# Shaping a nanobody against a bacterial response regulator

The target is a response regulator from a Dadabacteria bacterium, and the sequence used may be just one domain of the protein.

Target sequence: MRTSRKTICVVADDVFFSSKIENTAKDLDIGVIKVKNREELPDKIEGKTIDLVIIDLASRKIDAEKVFTKLKNSKKHGKVFCIGYLPHVERELADKFKEKGVDLVIPRSKFSREMSAIIKENLKQQ

The site considered here combines strand residues (L86 and L104 to P107), helix residues (including R91, A94, K98, K110, E114, E121 and N122) and loop residues (including F81, H88, D103 and Q125). The binder was a 114-residue nanobody, numbered sequentially along its chain rather than by an antibody scheme.

Starting nanobody: QVQLVESGGGLVQAEGSLRLSCLVSGDVPNLNNVGWYRQAPGKQREFVARIIGTDNTRYADSVRGRFTISKDNSKKTLYLQMGSLQPEDTAVYYCRLLDWDDYWGQGTQVTVSS

Computed backbone of the complex, before any changes:
């Protein structure tokens, strides 16, 4: 009998780092939905259970603030735990997103170093 | 600045209970991602329990059903209620505030005798 597979939503356009997230999730038997902009977010997550959201807060192509705001206003997904990552030199931007309500805002280097543990420890449990 | 201080450890017999506390001092507006870790002699530090956001809790399989994590934001205090303790639970227990600036406590020893 198969148990329900956990699913994470990754909002990122950087292929190298997002591929590391996808590979780590694959090794953990976690499904990944990749979102590259605010406009495709509703279509890709509609009707799905999302157990964790991961956002590149310093993306040059994705307006992370607008994506996060849209996610938080969703009735179904507004309470899903959200991890934001960005370069550690961007402390002021990190503080801004913490004030907006991103649940965990961490340096990209820390997330890269501890990725498997951070994903597992912050996944929603049944 | 920000400091985490554990207390409540000690020696307890198997099947006994202990309650650990972690006082967070310094300029911290809330306890959004806090947890307990432990390290037994000769082993790597391992995850025990975490509170995520307001009340979303997460436990390692080895302690699930026996341990309960809680917090009191007004007192800036994180708790771990440990029940049905076994010798395998013997370790130094650490509290952690996982954020941009990762903070760890100094640890409190829990020893479970048979």
């Amino acid at each position: 009998m198969r148990t329900s597979r956990k699913t994470i939503c990754v909002v990122a356009d950087d292929v190298f780092f997002s591929s590391k997230i996808e590979n780590t999730a694959k090794d953990l038997d976690i499904g990944v939905i990749k979102v590259k902009n605010r406009e495709e977010l509703p279509d890709k997550i509609e009707g799905k259970t999302i157990d964790l959201v991961i956002i590149d807060l310093a993306s040059r192509k994705i307006d992370a603030e607008k994506v996060f705001t849209k996610l938080k206003n969703s009735k179904k997904h507004g309470k899903v735990f959200c991890i934001g990552y960005l370069p550690h030199v961007e402390r002021e931007l990190a503080d801004k997103f913490k004030e907006k309500g991103v649940d965990l805002v961490i340096p990209r280097s820390k997330f890269s170093r501890e990725m498997s543990a951070i994903i597992k420890e912050n996944l929603k449990q049944q | 600045q920000v400091q985490l201080v554990e207390s409540g450890g000690g020696l307890v017999q198997a099947e006994g209970s202990l309650r650990l506390s972690c006082l967070v001092s310094g300029d911290v507006p809330n306890l959004n991602n806090v947890g307990w870790y432990r390290q037994a002699p000769g082993k790597q530090r391992e995850f025990v329990a975490r509170i995520i956001g307001t009340d979303n809790t997460r436990y390692a399989d080895s302690v699930r059903g026996r341990f309960t994590i809680s917090k009191d934001n007004s007192k800036k205090t994180l708790y771990l209620q440990m029940g049905s303790l076994q010798p395998e639970d013997t370790a130094v227990y650490y509290c952690r505030l996982l954020d941009w600036d990762d903070y760890w406590g100094q640890g409190t020893q829990v020893t479970v005798s048979s």

Every structure and binding effect described here was predicted by computation, not measured. Each trial made one substitution in the incumbent, the best design so far. The first incumbent was the starting nanobody, which the model could not place on the target with confidence.

## Trial 1: W100V

W100V, in CDR3, ranked lower than the starting design. It replaced a large aromatic side chain with a small branched one. Neither version had a reliable pose, so contacts could not explain the drop, and tryptophan stayed.

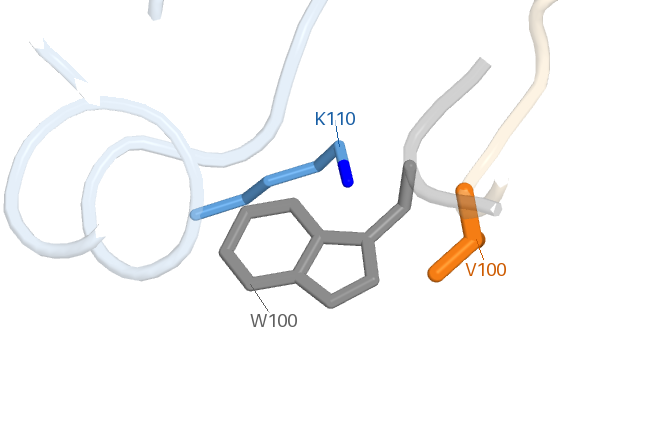
W100V near target K110, with the old binder laid onto the new pose, the old side chain in gray, the new one in orange and target residues in blue. Throughout, dashed lines are the polar contacts of just the one model drawn; a bond that most other predictions lack is treated as absent in the text.

## Trial 2: I52L

I52L, in CDR2, left the ranking about the same. Leucine matches isoleucine in size and hydrophobicity but branches farther from the backbone. The placement of the binder remained uncertain, and the substitution was not kept.

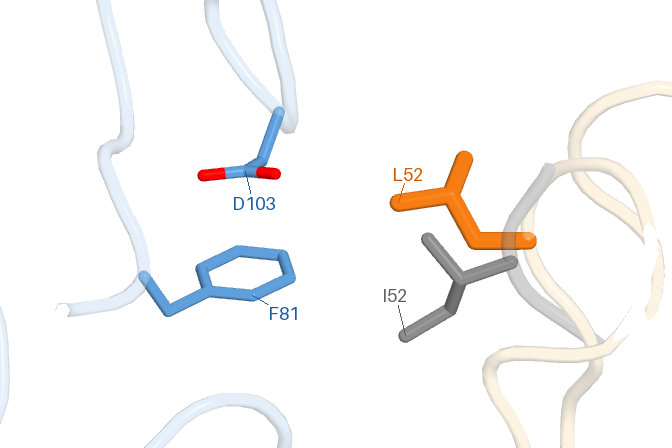
I52L near target F81 and D103, with the old binder laid onto the new pose.

## Trial 3: W100Y

The predicted effect of W100Y was negative. Tyrosine kept an aromatic ring at this CDR3 position, though a smaller one bearing a hydroxyl. Again there was no trustworthy interface to interpret, and the starting design remained the incumbent.

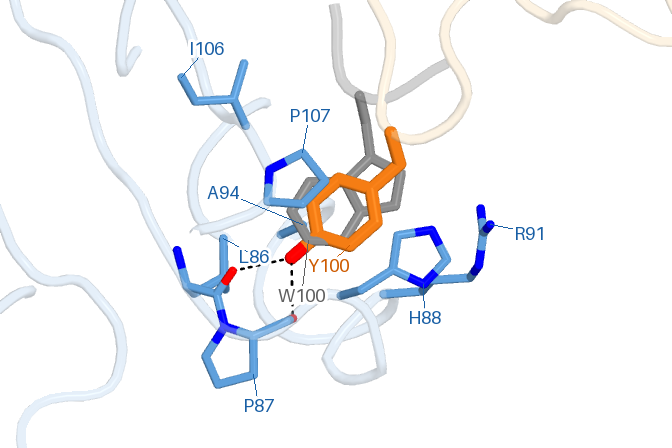
W100Y with surrounding target residues, including L86, H88, R91 and P107.

## Trial 4: D99G

D99G, in CDR3, ranked higher and became the incumbent. The aspartate version had no dependable pose, whereas the glycine version had one, with the backbone of G99 hydrogen bonding to target K110.

Glycine has no side chain and can adopt backbone angles that are difficult for other residues. The extra room, the flexibility or the removal of a charge may have let CDR3 settle against the target.

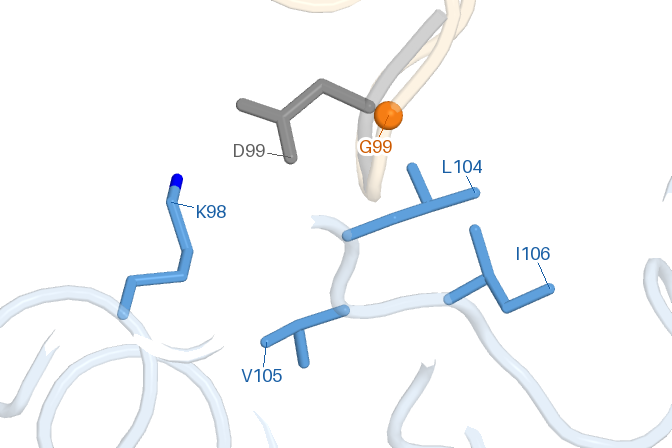
D99G beside target K98, L104, V105 and I106.

## Trial 5: R58L

R58L made no appreciable difference to predicted affinity. In CDR2, R58 had hydrogen bonded to the backbone of target L123 and lain against L123, K124 and Q125. Leucine, whose side chain cannot form that bond, rested on target E121 and Q125, while binder N33 lost contact with target L104.

The hydrogen bond therefore seemed dispensable, perhaps because the new packing compensated. Arginine was retained.

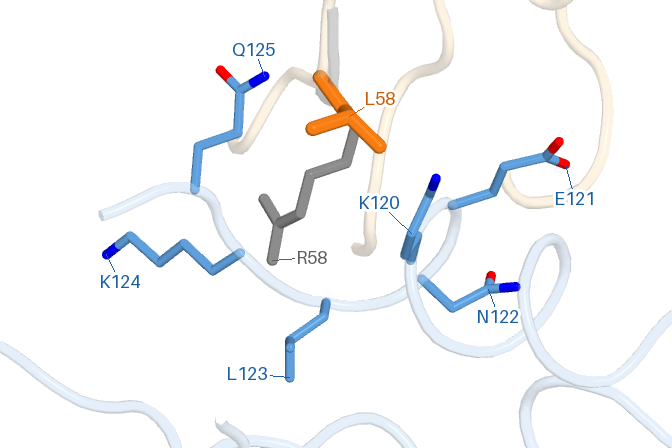
R58L beside the target stretch from K120 to Q125.

## Trial 6: G99R

With G99R, the binder was far less likely to bind, by the model. The CDR3 backbone bond to target K110 gave way to a complex with no reliable pose. A long, positive side chain served this position poorly, as the negative aspartate had, suggesting that room or flexibility mattered more than the sign of the charge. Glycine stayed.

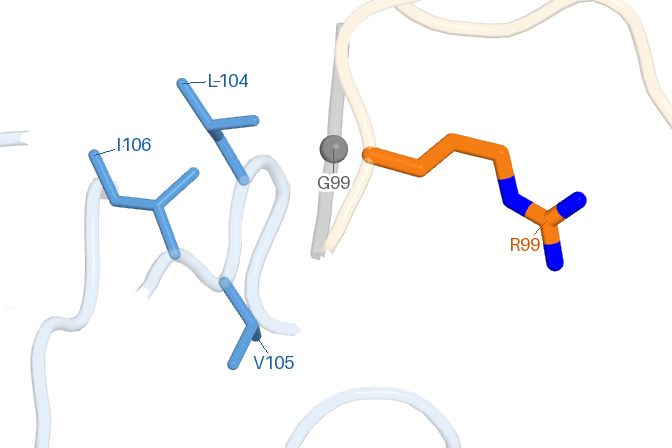
G99R beside target L104, V105 and I106.

## Trial 7: R50A

R50A, in CDR2, ranked far lower and was discarded. R50 had only grazed target E121 and N122, yet cutting it back to alanine left the model unable to place the binder confidently.

Such light contact does not explain so large a loss. The arginine may have supported neighbouring binder side chains or supplied a useful positive charge near target E121. A residue can matter more than its visible contacts suggest.

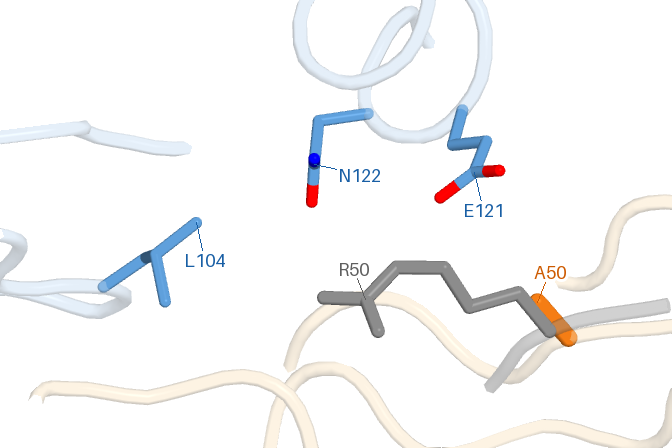
R50A with target L104, E121 and N122.

## Trial 8: D102K

Predicted affinity fell sharply with D102K, which was rejected. Binder D102, in CDR3, had lain against target K110 and formed a salt bridge with it, despite sitting near the similarly charged target E114. The lysine variant had no dependable pose.

Reversing the charge might have suited E114, but it would also set lysine against lysine. The result suggested that the pairing with K110 was the more important relationship.

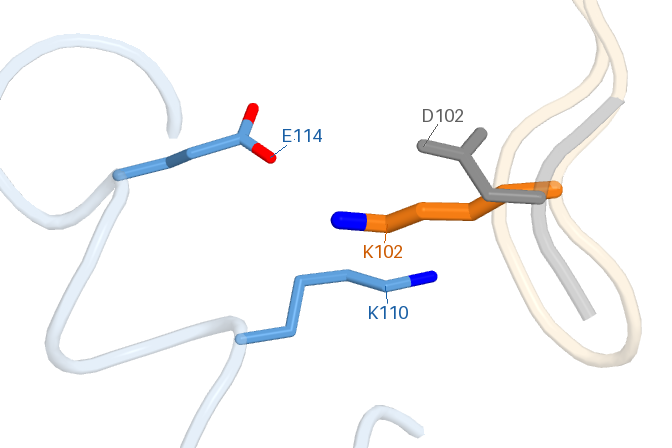
D102K near target K110 and E114, with the variant laid onto the earlier design's pose.

## Trial 9: I52A

I52A had a positive predicted effect and was carried forward alongside D99G. Isoleucine had touched target F81 and N122, while alanine touched F81 and D103.

The change spread beyond this CDR2 position. Binder N32 gained packing against target K98 and a hydrogen bond to the backbone of target V102, and binder R50 reached F81. Meanwhile, binder Y37 and F47 left target E121, and the backbone of binder Y59 lost its bond to target Q125. The smaller side chain plausibly let the nanobody seat itself differently around F81.

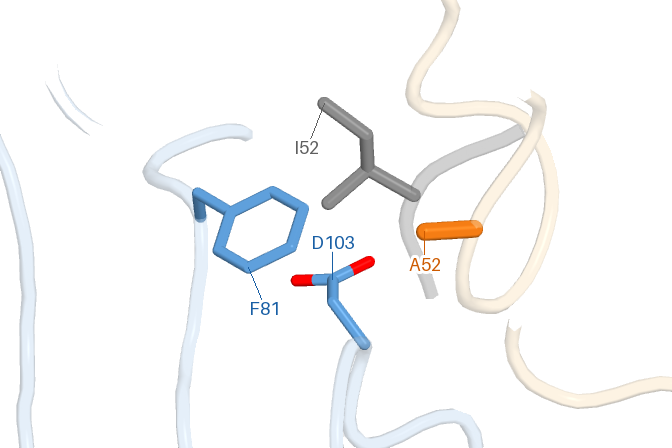
I52A beside target F81 and D103, with the old binder laid onto the new pose.

## Trial 10: G99F

G99F ranked far below the incumbent. Phenylalanine lay against target R91 and K98, but the glycine's backbone bond to target K110 disappeared. Binder W100 also lost contact with target P87, and binder D102 lost its salt bridge to K110.

The ring apparently gained its contacts by disturbing the rest of CDR3. Acidic, basic and aromatic residues had now all fared worse here than glycine, which was kept.

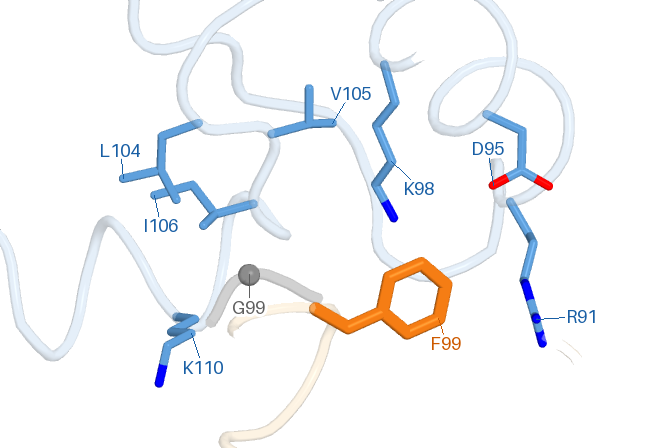
G99F among target residues including R91, K98, I106 and K110.

## Trial 11: N33D

The predicted effect of N33D, in CDR1, was neutral. Asparagine had hydrogen bonded to the backbone of target D103 and packed against L104. Aspartate, similar in shape but charged and lacking the amide donor, only brushed target F81, D103 and L104. The asparagine's contacts thus seemed to contribute little, and the incumbent was unchanged.

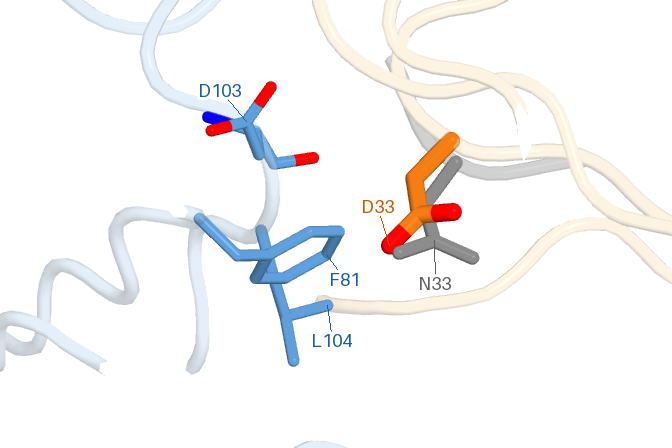
N33D with target F81, D103 and L104.

## Trial 12: W100Q

W100Q ranked about level with the incumbent. Tryptophan had spread across target L86, P87, H88, R91, A94, V105, I106 and P107, whereas glutamine rested only on P107. The backbone bond from binder G99 and the salt bridge from binder D102, both to target K110, also disappeared.

The contacts do not explain why so much could be lost at no clear cost, but the tryptophan's broad footprint evidently overstated its value. The substitution was not adopted.

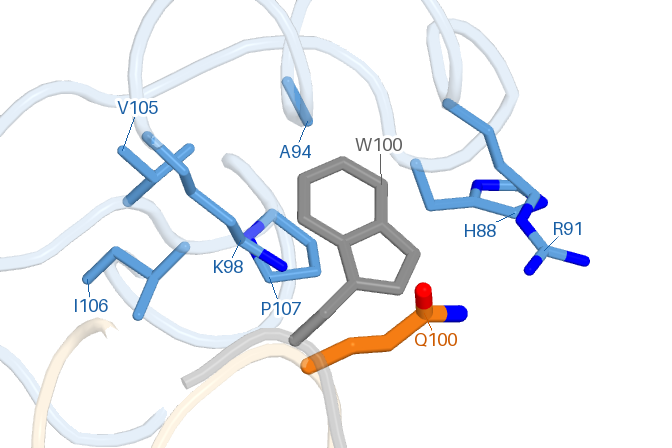
W100Q with target residues including H88, R91, A94 and P107.

## Trial 13: T57I

T57I left the design about as likely to bind, by the model. Neither threonine nor isoleucine made lasting contact with the target from this CDR2 position. Elsewhere, binder N32 gained a hydrogen bond to the backbone of target K98, and binder R96 a salt bridge with target E121. These indirect gains brought no clear benefit, and threonine stayed.

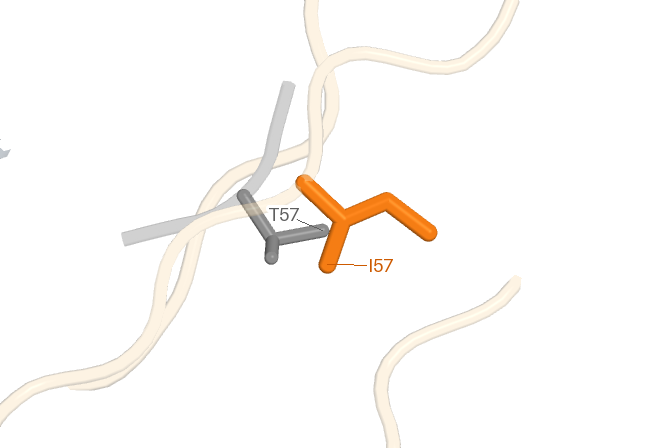
T57I, with no target residue close enough to be drawn.

## Trial 14: A52V

Predicted affinity was much lower with A52V. Valine kept contact with target F81 but exchanged D103 for N122, resembling the earlier isoleucine. Binder F47 returned to target E121, R50 formed a salt bridge with E121, and R58 bonded to the backbone of target L123. However, binder R50 left F81, and binder N32 lost its contacts with target K98 and V102.

Alanine had now outperformed both valine and isoleucine, suggesting little room for a branched side chain beside F81. It was retained.

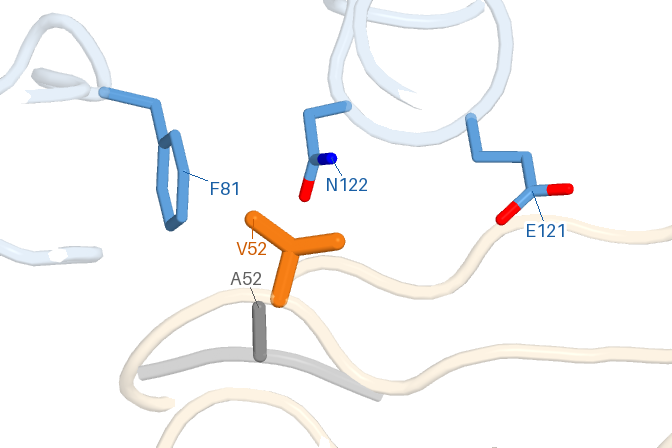
A52V near target F81, E121 and N122, with the old binder laid onto the new pose.

## Trial 15: W100L

W100L ranked higher and joined D99G and I52A in the incumbent. Leucine kept only part of the tryptophan's footprint, touching target R91, A94 and P107. The bonds from binder G99 and D102 to target K110 were lost, so added contacts did not account for the gain.

Leucine may simply have fitted better against alanine, proline and the hydrocarbon stem of arginine. Smaller size alone was not a sufficient explanation, since glutamine had been neutral and valine and tyrosine had ranked lower, albeit in the starting design.

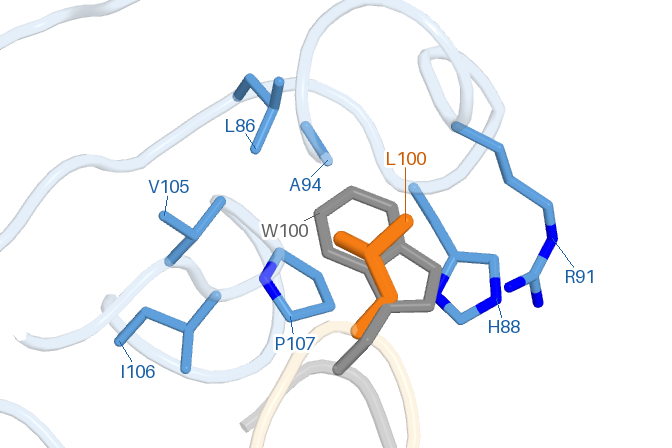
W100L with target residues including R91, A94, V105 and P107.

## Trial 16: N33Y

N33Y raised predicted affinity and was carried forward. Tyrosine gave up the asparagine's bond to the backbone of target D103, but packed against F81, L104 and N122 and hydrogen bonded to N122. In the binder framework, Y37 and F47 regained contact with target E121, and Y37 also hydrogen bonded to it. In CDR1, P29 left target D95, and N30 and N32 left target K98.

A ring with a polar tip suits a patch where hydrophobic side chains adjoin an amide. That reach, which asparagine and aspartate lack, may explain the gain.

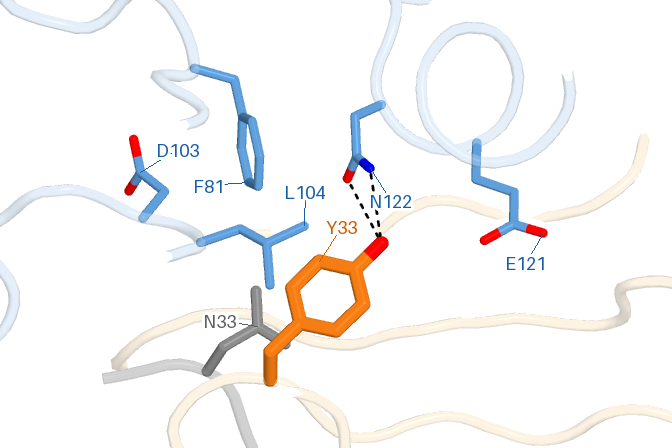
N33Y with target F81, D103, L104, E121 and N122.

## Trial 17: R96Y

The predicted effect of R96Y was strongly negative, and it was rejected. In CDR3, R96 had formed a salt bridge with target E114, despite lying near the positive K110. Tyrosine made no lasting target contact, and binder Y37 and F47 came away from target E121.

Binder N32 regained target K98 and V102, and binder A52 regained target D103, without rescuing the design. The arginine's charge pair probably helped hold this side of the interface in place.

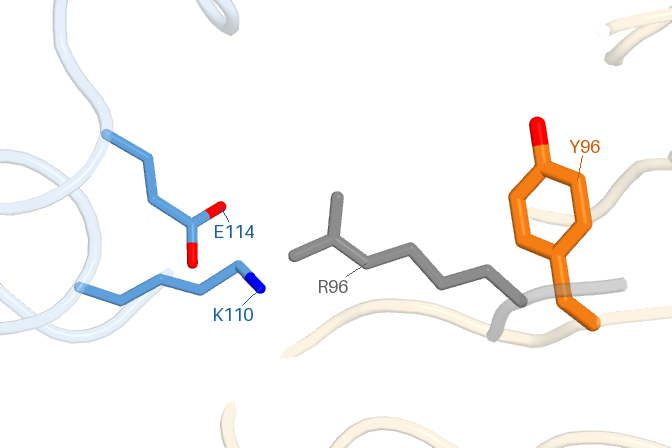
R96Y beside target K110 and E114.

## What the target wants from a binder

The best design combined N33Y, I52A, D99G and W100L. It ranked far above the starting nanobody and had a confidently predicted interface.

Final nanobody: QVQLVESGGGLVQAEGSLRLSCLVSGDVPNLNYVGWYRQAPGKQREFVARIAGTDNTRYADSVRGRFTISKDNSKKTLYLQMGSLQPEDTAVYYCRLLGLDDYWGQGTQVTVSS

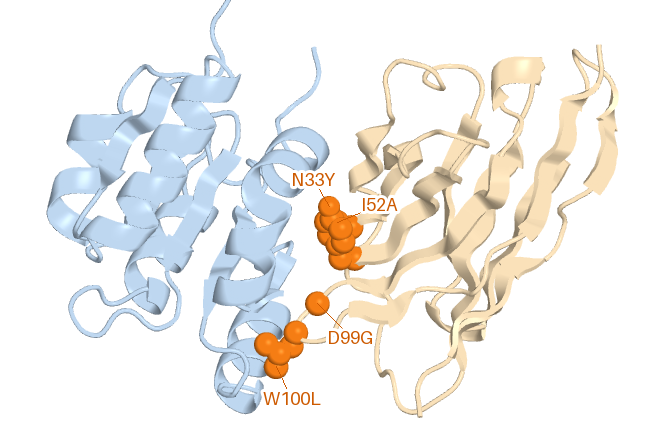
The final complex, with the target in pale blue, the binder in pale orange and side chains that differ from the start as orange spheres.

Around target F81, L104 and N122, the predictions favored an aromatic residue with a hydrogen-bonding tip at binder position 33 and a small alanine at 52. They also favored keeping R50, which in the final model touched F81 and hydrogen bonded to N122. Nearby, binder Y37, F47 and R58 met target E121, although position 58 tolerated leucine.

In CDR3, they favored glycine at 99 and leucine at 100. The final L100 lay against target H88, R91, A94 and P107 and made a backbone-to-backbone hydrogen bond with V105, while binder L98 covered target L104 and I106. Complementary charges completed the interface: binder R96 paired with target E114, D101 with target R91, and D102, its salt bridge restored, with target K110. Binder L98 and D101 were never varied, so their importance was inferred from the structure alone.

The predictions disfavored bulky or charged residues at binder position 99, branched side chains at 52, charge reversal at 102, and loss of the arginine at 50 or 96. Overall, they favored side chains matched to the local space and charge over those that merely touched more of the target.